User: The target is a bacterial DUF4926 domain-containing protein.
Target sequence: MIQELDLVALLADRPALQLRRGDVGTVVHVYGSGDLYEVEFINAKGETVGIETLNANEVLAVDLGRVMLHYNDVATAGDYTAHAA
Starting minibinder: SLAARTLELLKKSISLERQFFVLLKKRAGLSAEEFKNYYFAFRNGSPEEREEIMEELVEKYPDKVEEAYEEVLNQ

Predicted structure:
């Protein structure tokens, strides 16, 4: 269950905000029973690009432990460093 | 002042800013709209605007700001 301060990834592009599918944001508010969220997206400089109202079907929960471990396995072979929001 | 101490703490990271405002929202019972307006204005505000926002929050919710401040400080 997605909770406040959890990370989520966009399932589709949001061109009006220059956000793309796969961009990660942080949940800052959960409406009702978890069918709608407010999600903050920041750029690489740490600036807030937007706080978006998103339906549960527009996002995918992200486990940074799994994501970072997976990227680190690949990046260890190629010196990759992941950015977290 | 409580406002000044809170502002000083929040300068340390965006994570602390986010946590503080989420905790304040929950403790003070802010609507999602009130939360978004305060938090977005704070994130995008000049130092003067951030100070004004924090002073307003302390004036309206002094006990809840203190509770959120202490919780963030003691992590």
């Amino acid at each position: 269950m997605i909770q406040e301060l959890d990370l989520v990834a966009l399932l589709a592009d949001r061109p009006a905000l220059q956000l793309r599918r796969g961009d990660v944001g942080t949940v800052v508010h959960v409406y009702g029973s978890g069918d709608l969220y407010e999600v903050e997206f920041i750029n690489a400089k740490g600036e807030t690009v937007g706080i978006e109202t998103l339906n549960a079907n527009e996002v995918l929960a992200v486990d940074l432990g799994r994501v970072m471990l997976h990227y680190n396995d690949v990046a260890t072979a190629g010196d990759y460093t992941a950015h977290a929001a | 002042s409580l406002a000044a101490r809170t502002l000083e703490l929040l300068k340390k990271s965006i994570s602390l800013e986010r946590q503080f405002f989420v905790l304040l929202k929950k403790r003070a019972g802010l609507s999602a709209e009130e939360f978004k307006n305060y938090y977005f204005a704070f994130r995008n505000g000049s130092p003067e605007e951030r100070e004004e926002i924090m002073e307003e929050l302390v004036e309206k919710y002094p006990d809840k700001v203190e509770e959120a401040y202490e919780e963030v400080l003691n992590q």

Advisor: All structures and outcomes here are computed predictions, and none has experimental confirmation.

User: The first trial is K36->L in the binder. Which bin does the prediction put it in: stronger binder, weaker binder, or no change?

Advisor: Stronger binder, as predicted. On helix 3, lysine forms a salt bridge with target E38; leucine gives that up but still rests against E38. Binder R18 gains a hydrogen bond to target T26, while some packing elsewhere disappears. Nonpolar contact apparently suffices at position 36, and this becomes the working design.

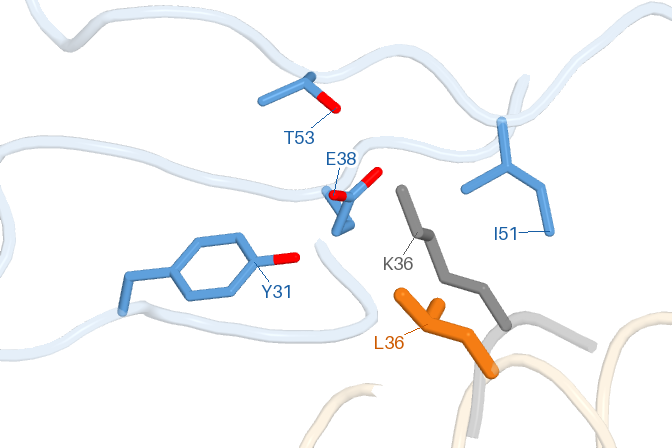
K36->L near target Y31, E38, I51 and T53, with the old side chain gray, the new one orange and target residues blue. In every panel, a dashed line is a polar contact in that particular model; the text counts only contacts that most of the models share.

User: Is R18->N + F40->W predicted to weaken or strengthen association with the target?

Advisor: It weakens it greatly in the model. On helix 2, R18 contacts target T26 and pairs with target E40's negative charge; the shorter asparagine keeps only a hydrogen bond to E40. On helix 3, F40 grazes target I51, whereas tryptophan covers T48, G50 and I51. Either substitution could be responsible, and neither is kept.

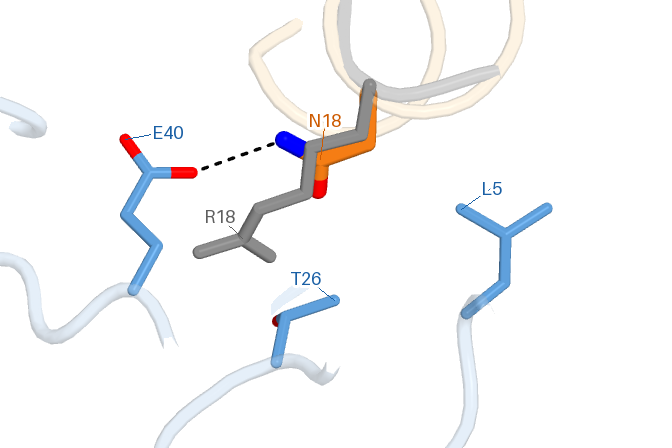
R18->N near target L5, T26 and E40, with the old binder laid onto the new pose.

User: Does R18->F + K26->N + Y39->H help or hurt predicted binding?

Advisor: It hurts badly, leaving no reliable pose. In the working design, R18 and K26 on helix 2 make salt bridges to target E40 and E4, respectively. Y39 on helix 3 hydrogen-bonds to E40 and lies against target I51. Disturbing these polar partnerships together may be too much.

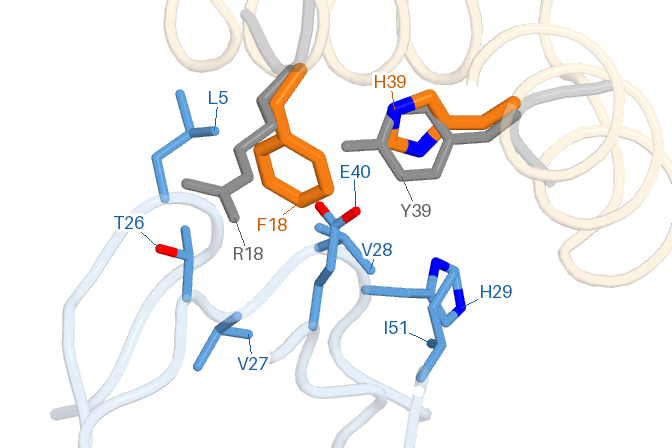
R18->F and Y39->H overlaid on the earlier pose, near target residues including T26, E40 and I51.

User: Is K25->L a predicted improvement or regression over the working design?

Advisor: A large regression, with no dependable complex predicted. From helix 2, K25 forms a salt bridge with target E4, hydrogen-bonds to V28's backbone and to H29, and leans on H29. Leucine lacks the charged, hydrogen-donating tip, which probably explains why this substitution alone is so costly.

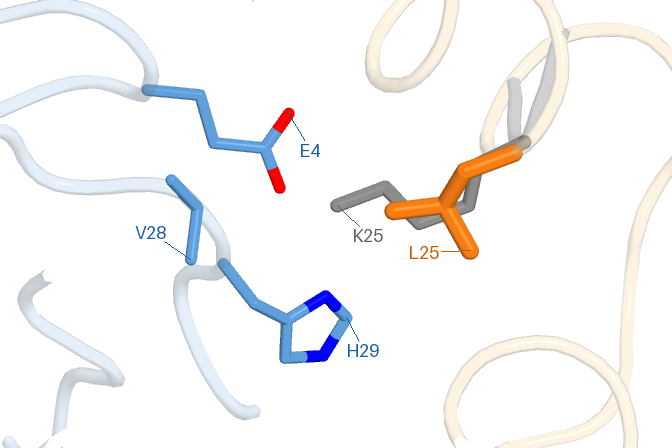
K25->L overlaid on the earlier pose, beside target E4, V28 and H29.

User: Where does the model sort R18->F + K25->Y + F35->N: stronger, weaker, or unchanged?

Advisor: Much weaker predicted binding, without a settled pose. Aromatic rings replace the charges facing target E40 and E4. On helix 3, a small polar side chain replaces F35, which sits against target V28 and H29. Losing K25 might suffice, but the effects cannot be separated.

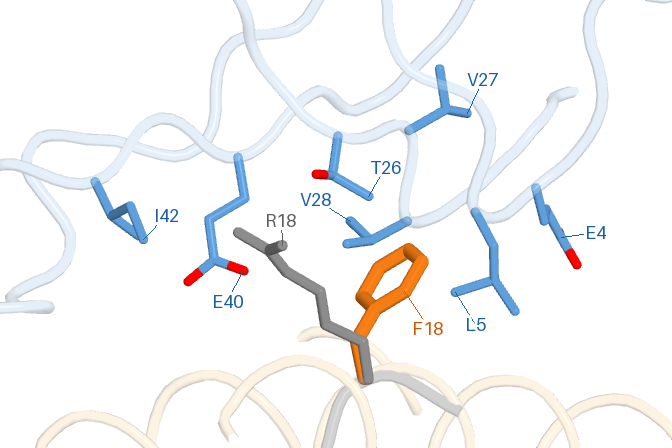
R18->F overlaid on the earlier pose, near target residues including L5, T26 and E40.

User: Should K25->M + R43->Q weaken or strengthen the modelled association?

Advisor: It weakens it sharply, and the binder's placement becomes uncertain. Methionine approaches lysine's length but lacks its charge. R43 on helix 3 makes a salt bridge to target E40 and hydrogen bonds to T48 and G46's backbone; glutamine is shorter and neutral. Either loss could matter.

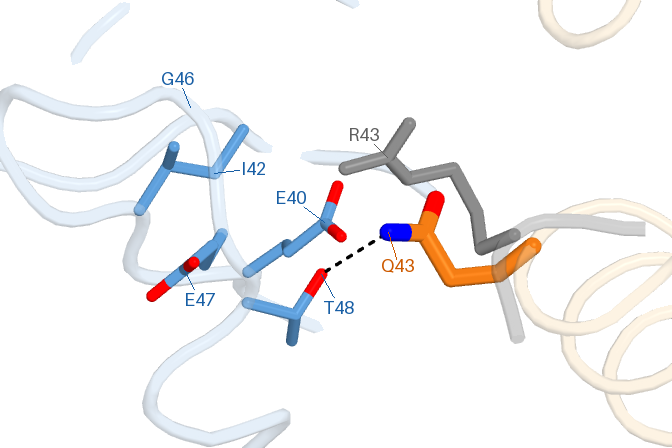
R43->Q near target E40, I42, G46, E47 and T48.

User: In the predictions, does R27->K + F40->K help or hurt?

Advisor: It helps. Position 27, on helix 2, has no lasting target contact with either residue. At binder position 40, lysine settles against target I51, which phenylalanine only brushes. Its flexible hydrocarbon stem may fit better, though the trial does not isolate that effect. Both substitutions enter the working design.

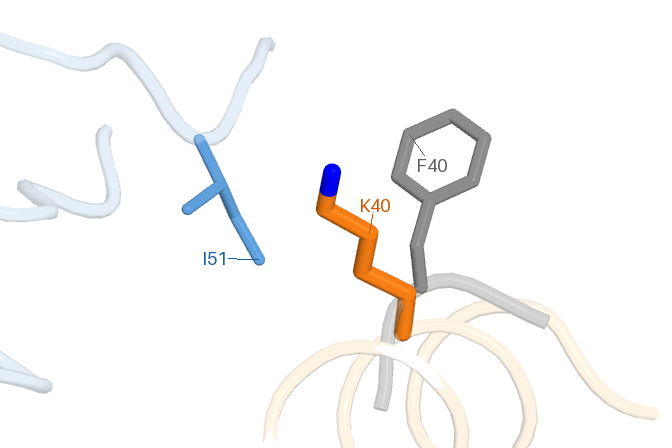
F40->K beside target I51.

User: For computed binding, is Q19->Y an improvement or a regression?

Advisor: Neither; it is predicted to perform on par. On helix 2, glutamine skims target L5, and tyrosine makes fuller contact. The extra packing brings no evident benefit, so Q19 stays.

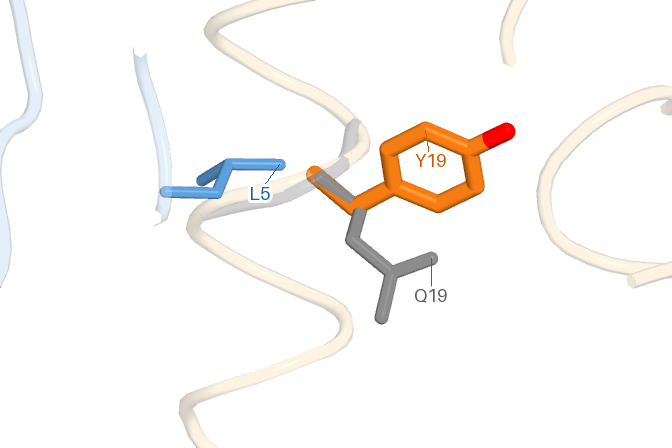
Q19->Y beside target L5.

User: Which predicted bin takes R18->Q + F21->L + E59->S: stronger, weaker, or no change?

Advisor: Much weaker, in the model. Q18 hydrogen-bonds to target E40 but loses arginine's salt bridge and its hold on T26. Position 21 on helix 2 and position 59 on helix 4 have no steady target contact before or after. The pose shifts, and binder R43 loses its hydrogen bonds to target G46 and T48. Which substitution drives this is unclear.

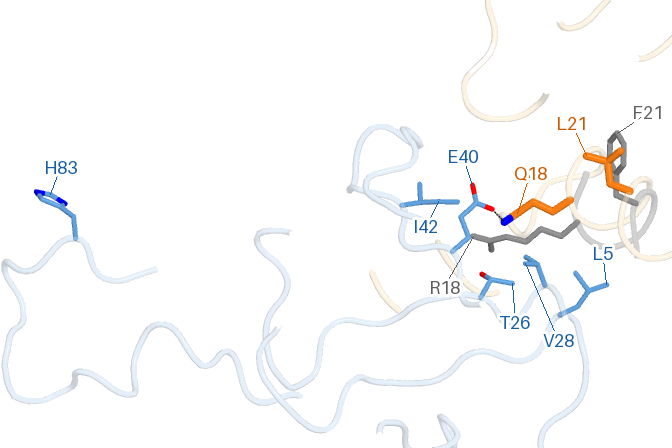
R18->Q and F21->L near target residues including L5, T26, V28 and E40.

User: Does S13->A + S15->N + R18->Q weaken or strengthen predicted association?

Advisor: It weakens it in the prediction. Loop position 13 stays off the interface, while N15 on helix 2 now just reaches target I42 and G46. Q18 touches target T26 and hydrogen-bonds to E40, without the salt bridge. The binder shifts, and its I14 leaves target I42. The working design stands.

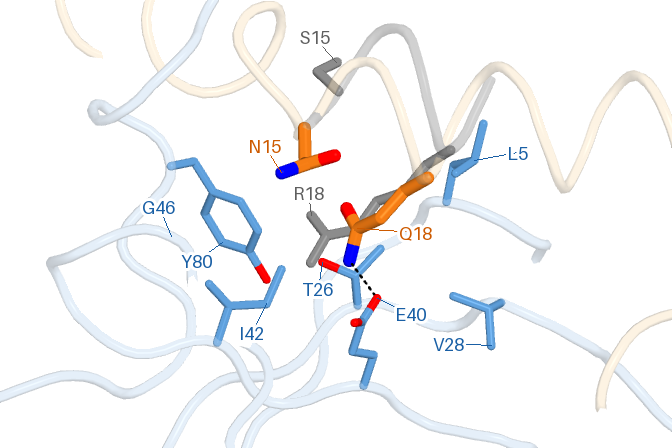
R18->Q and S15->N near target residues including T26, E40, I42 and G46.

User: Is Q19->F + Y39->H expected to help or hurt?

Advisor: It hurts predicted binding severely, and no trustworthy pose emerges. Y39 lies across target V28, E40 and I51 and hydrogen-bonds to E40; histidine may be too short for that. Since tyrosine is tolerated at position 19 beside target L5, Y39->H is the likelier cause, though it is not tested alone.

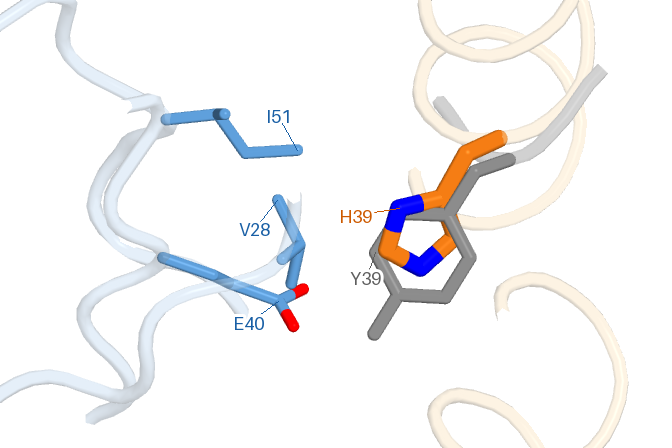
Y39->H near target V28, E40 and I51.

User: Against the working design, is K64->A a modelled improvement or regression?

Advisor: Neither; predicted binding is about level. This helix 5 position has no regular target contact as lysine or alanine. Binder Q19 moves against target L5 without apparent benefit, and K64 remains.

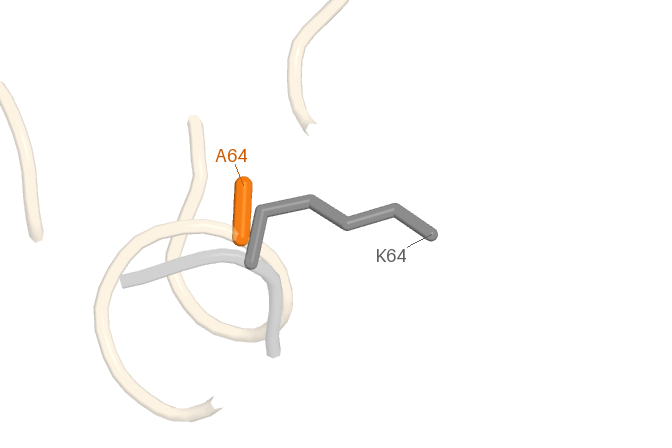
K64->A, with no target residue close enough to be drawn.

User: Sort V22->F + A32->L by predicted binding: stronger, weaker, or no change.

Advisor: Far weaker by prediction, with no convincing pose. V22 on helix 2 nestles against target E4, L5 and V28, and A32 on helix 3 meets target H29 and Y31. Larger side chains plausibly crowd one or both spots.

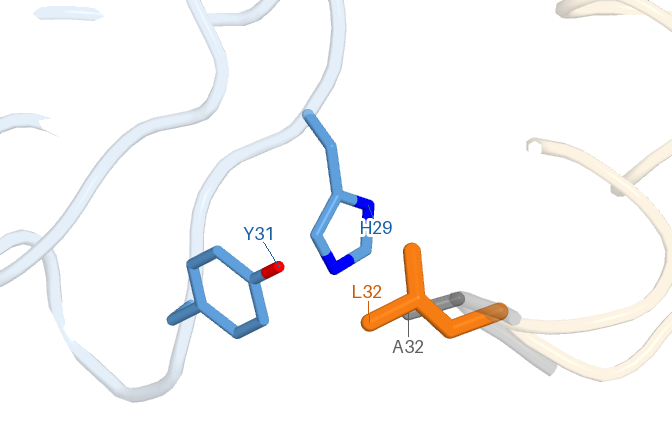
A32->L beside target H29 and Y31.

User: Would K40->L + R43->K weaken or strengthen the computed association?

Advisor: It weakens it in the model. Leucine contacts target I51 as lysine does. K43 keeps the salt bridge to target E40 and the hydrogen bond to T48, but misses G46's backbone. Binder R18 also loses its hydrogen bond to target T26. Arginine's broader head may suit position 43 better, although K40->L could contribute. Neither is adopted.

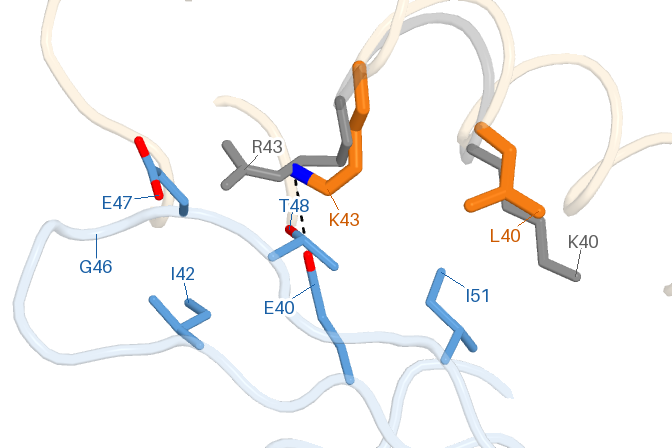
R43->K and K40->L near target E40, I42, G46, E47, T48 and I51.

User: Does S15->P + R18->Q + N44->M help or hurt in the model?

Advisor: It helps predicted binding. M44 on helix 3 reaches target T48, where asparagine has no steady contact. Q18 lies against target T26 and hydrogen-bonds to E40, so arginine's salt bridge is dispensable here. Proline, like serine, stays off the target but might stiffen the start of helix 2. Binder I14 and Q19 gain contact with target G46 and L5, respectively. R18->Q also appears in poorer variants, so its companions probably matter. All three join the working design.

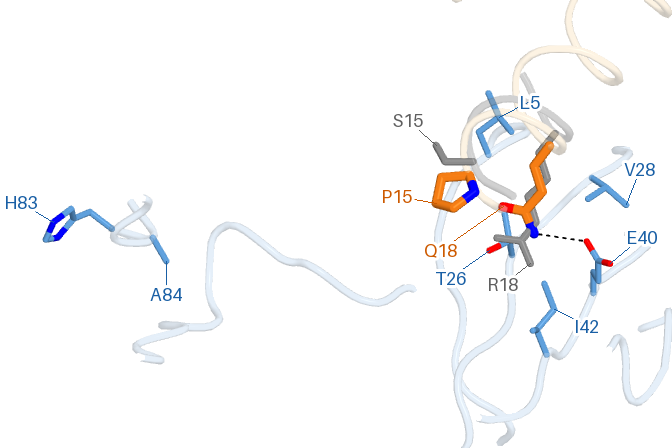
R18->Q and S15->P near target residues including L5, T26, E40 and I42.

User: Is L16->Q + E66->R an improvement or a regression in predicted binding?

Advisor: Neither; the prediction is about the same. Position 16 on helix 2 and position 66 on helix 5 make no persistent target contact, before or after. These substitutions are not kept.

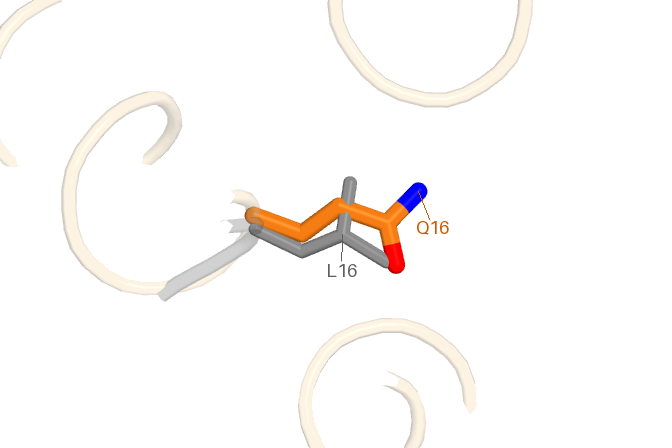
L16->Q, with no target residue near enough to be drawn.

User: Which design comes out best overall?

Advisor: The one carrying S15->P + R18->Q + R27->K + K36->L + F40->K + N44->M. It is predicted to bind far better than the start, with a confidently modelled interface.
Final sequence: SLAARTLELLKKSIPLEQQFFVLLKKKAGLSAEEFLNYYKAFRMGSPEEREEIMEELVEKYPDKVEEAYEEVLNQ

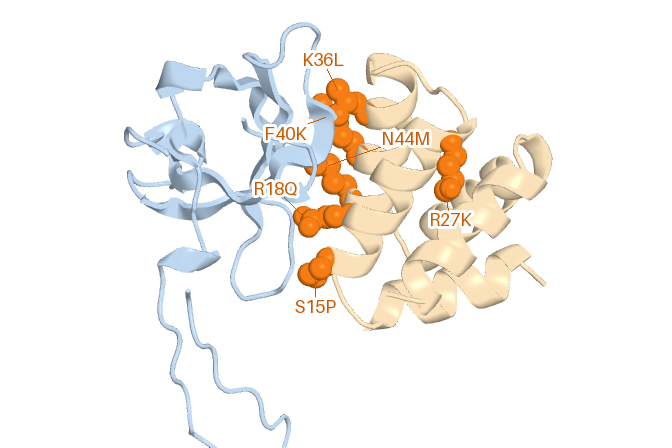
The final complex, with the target pale blue, the binder pale orange and side chains that differ from the start as orange spheres.

User: What does this target want from a binder?

Advisor: The predictions favor helices 2 and 3 lying against the target's strands and neighboring loops, with well-placed polar anchors. The clearest is binder K25, whose charged tip engages target E4, V28's backbone and H29. Around target E40, they favor binder Y39, R43 and a hydrogen-bond donor at position 18, where glutamine works in the right company.

For packing, they favor compact V22 near target L5 and V28, small A32 near H29 and Y31, and aromatic F35 against V28 and H29. Binder L36 suits target E38, while binder I14, K40 and M44 cover target I42, I51 and T48, respectively.

They argue chiefly against removing the lysine at binder position 25. More tentatively, because those substitutions come in combinations, they discourage replacing Y39 or R43, putting phenylalanine at 18, or enlarging 22 and 32 together.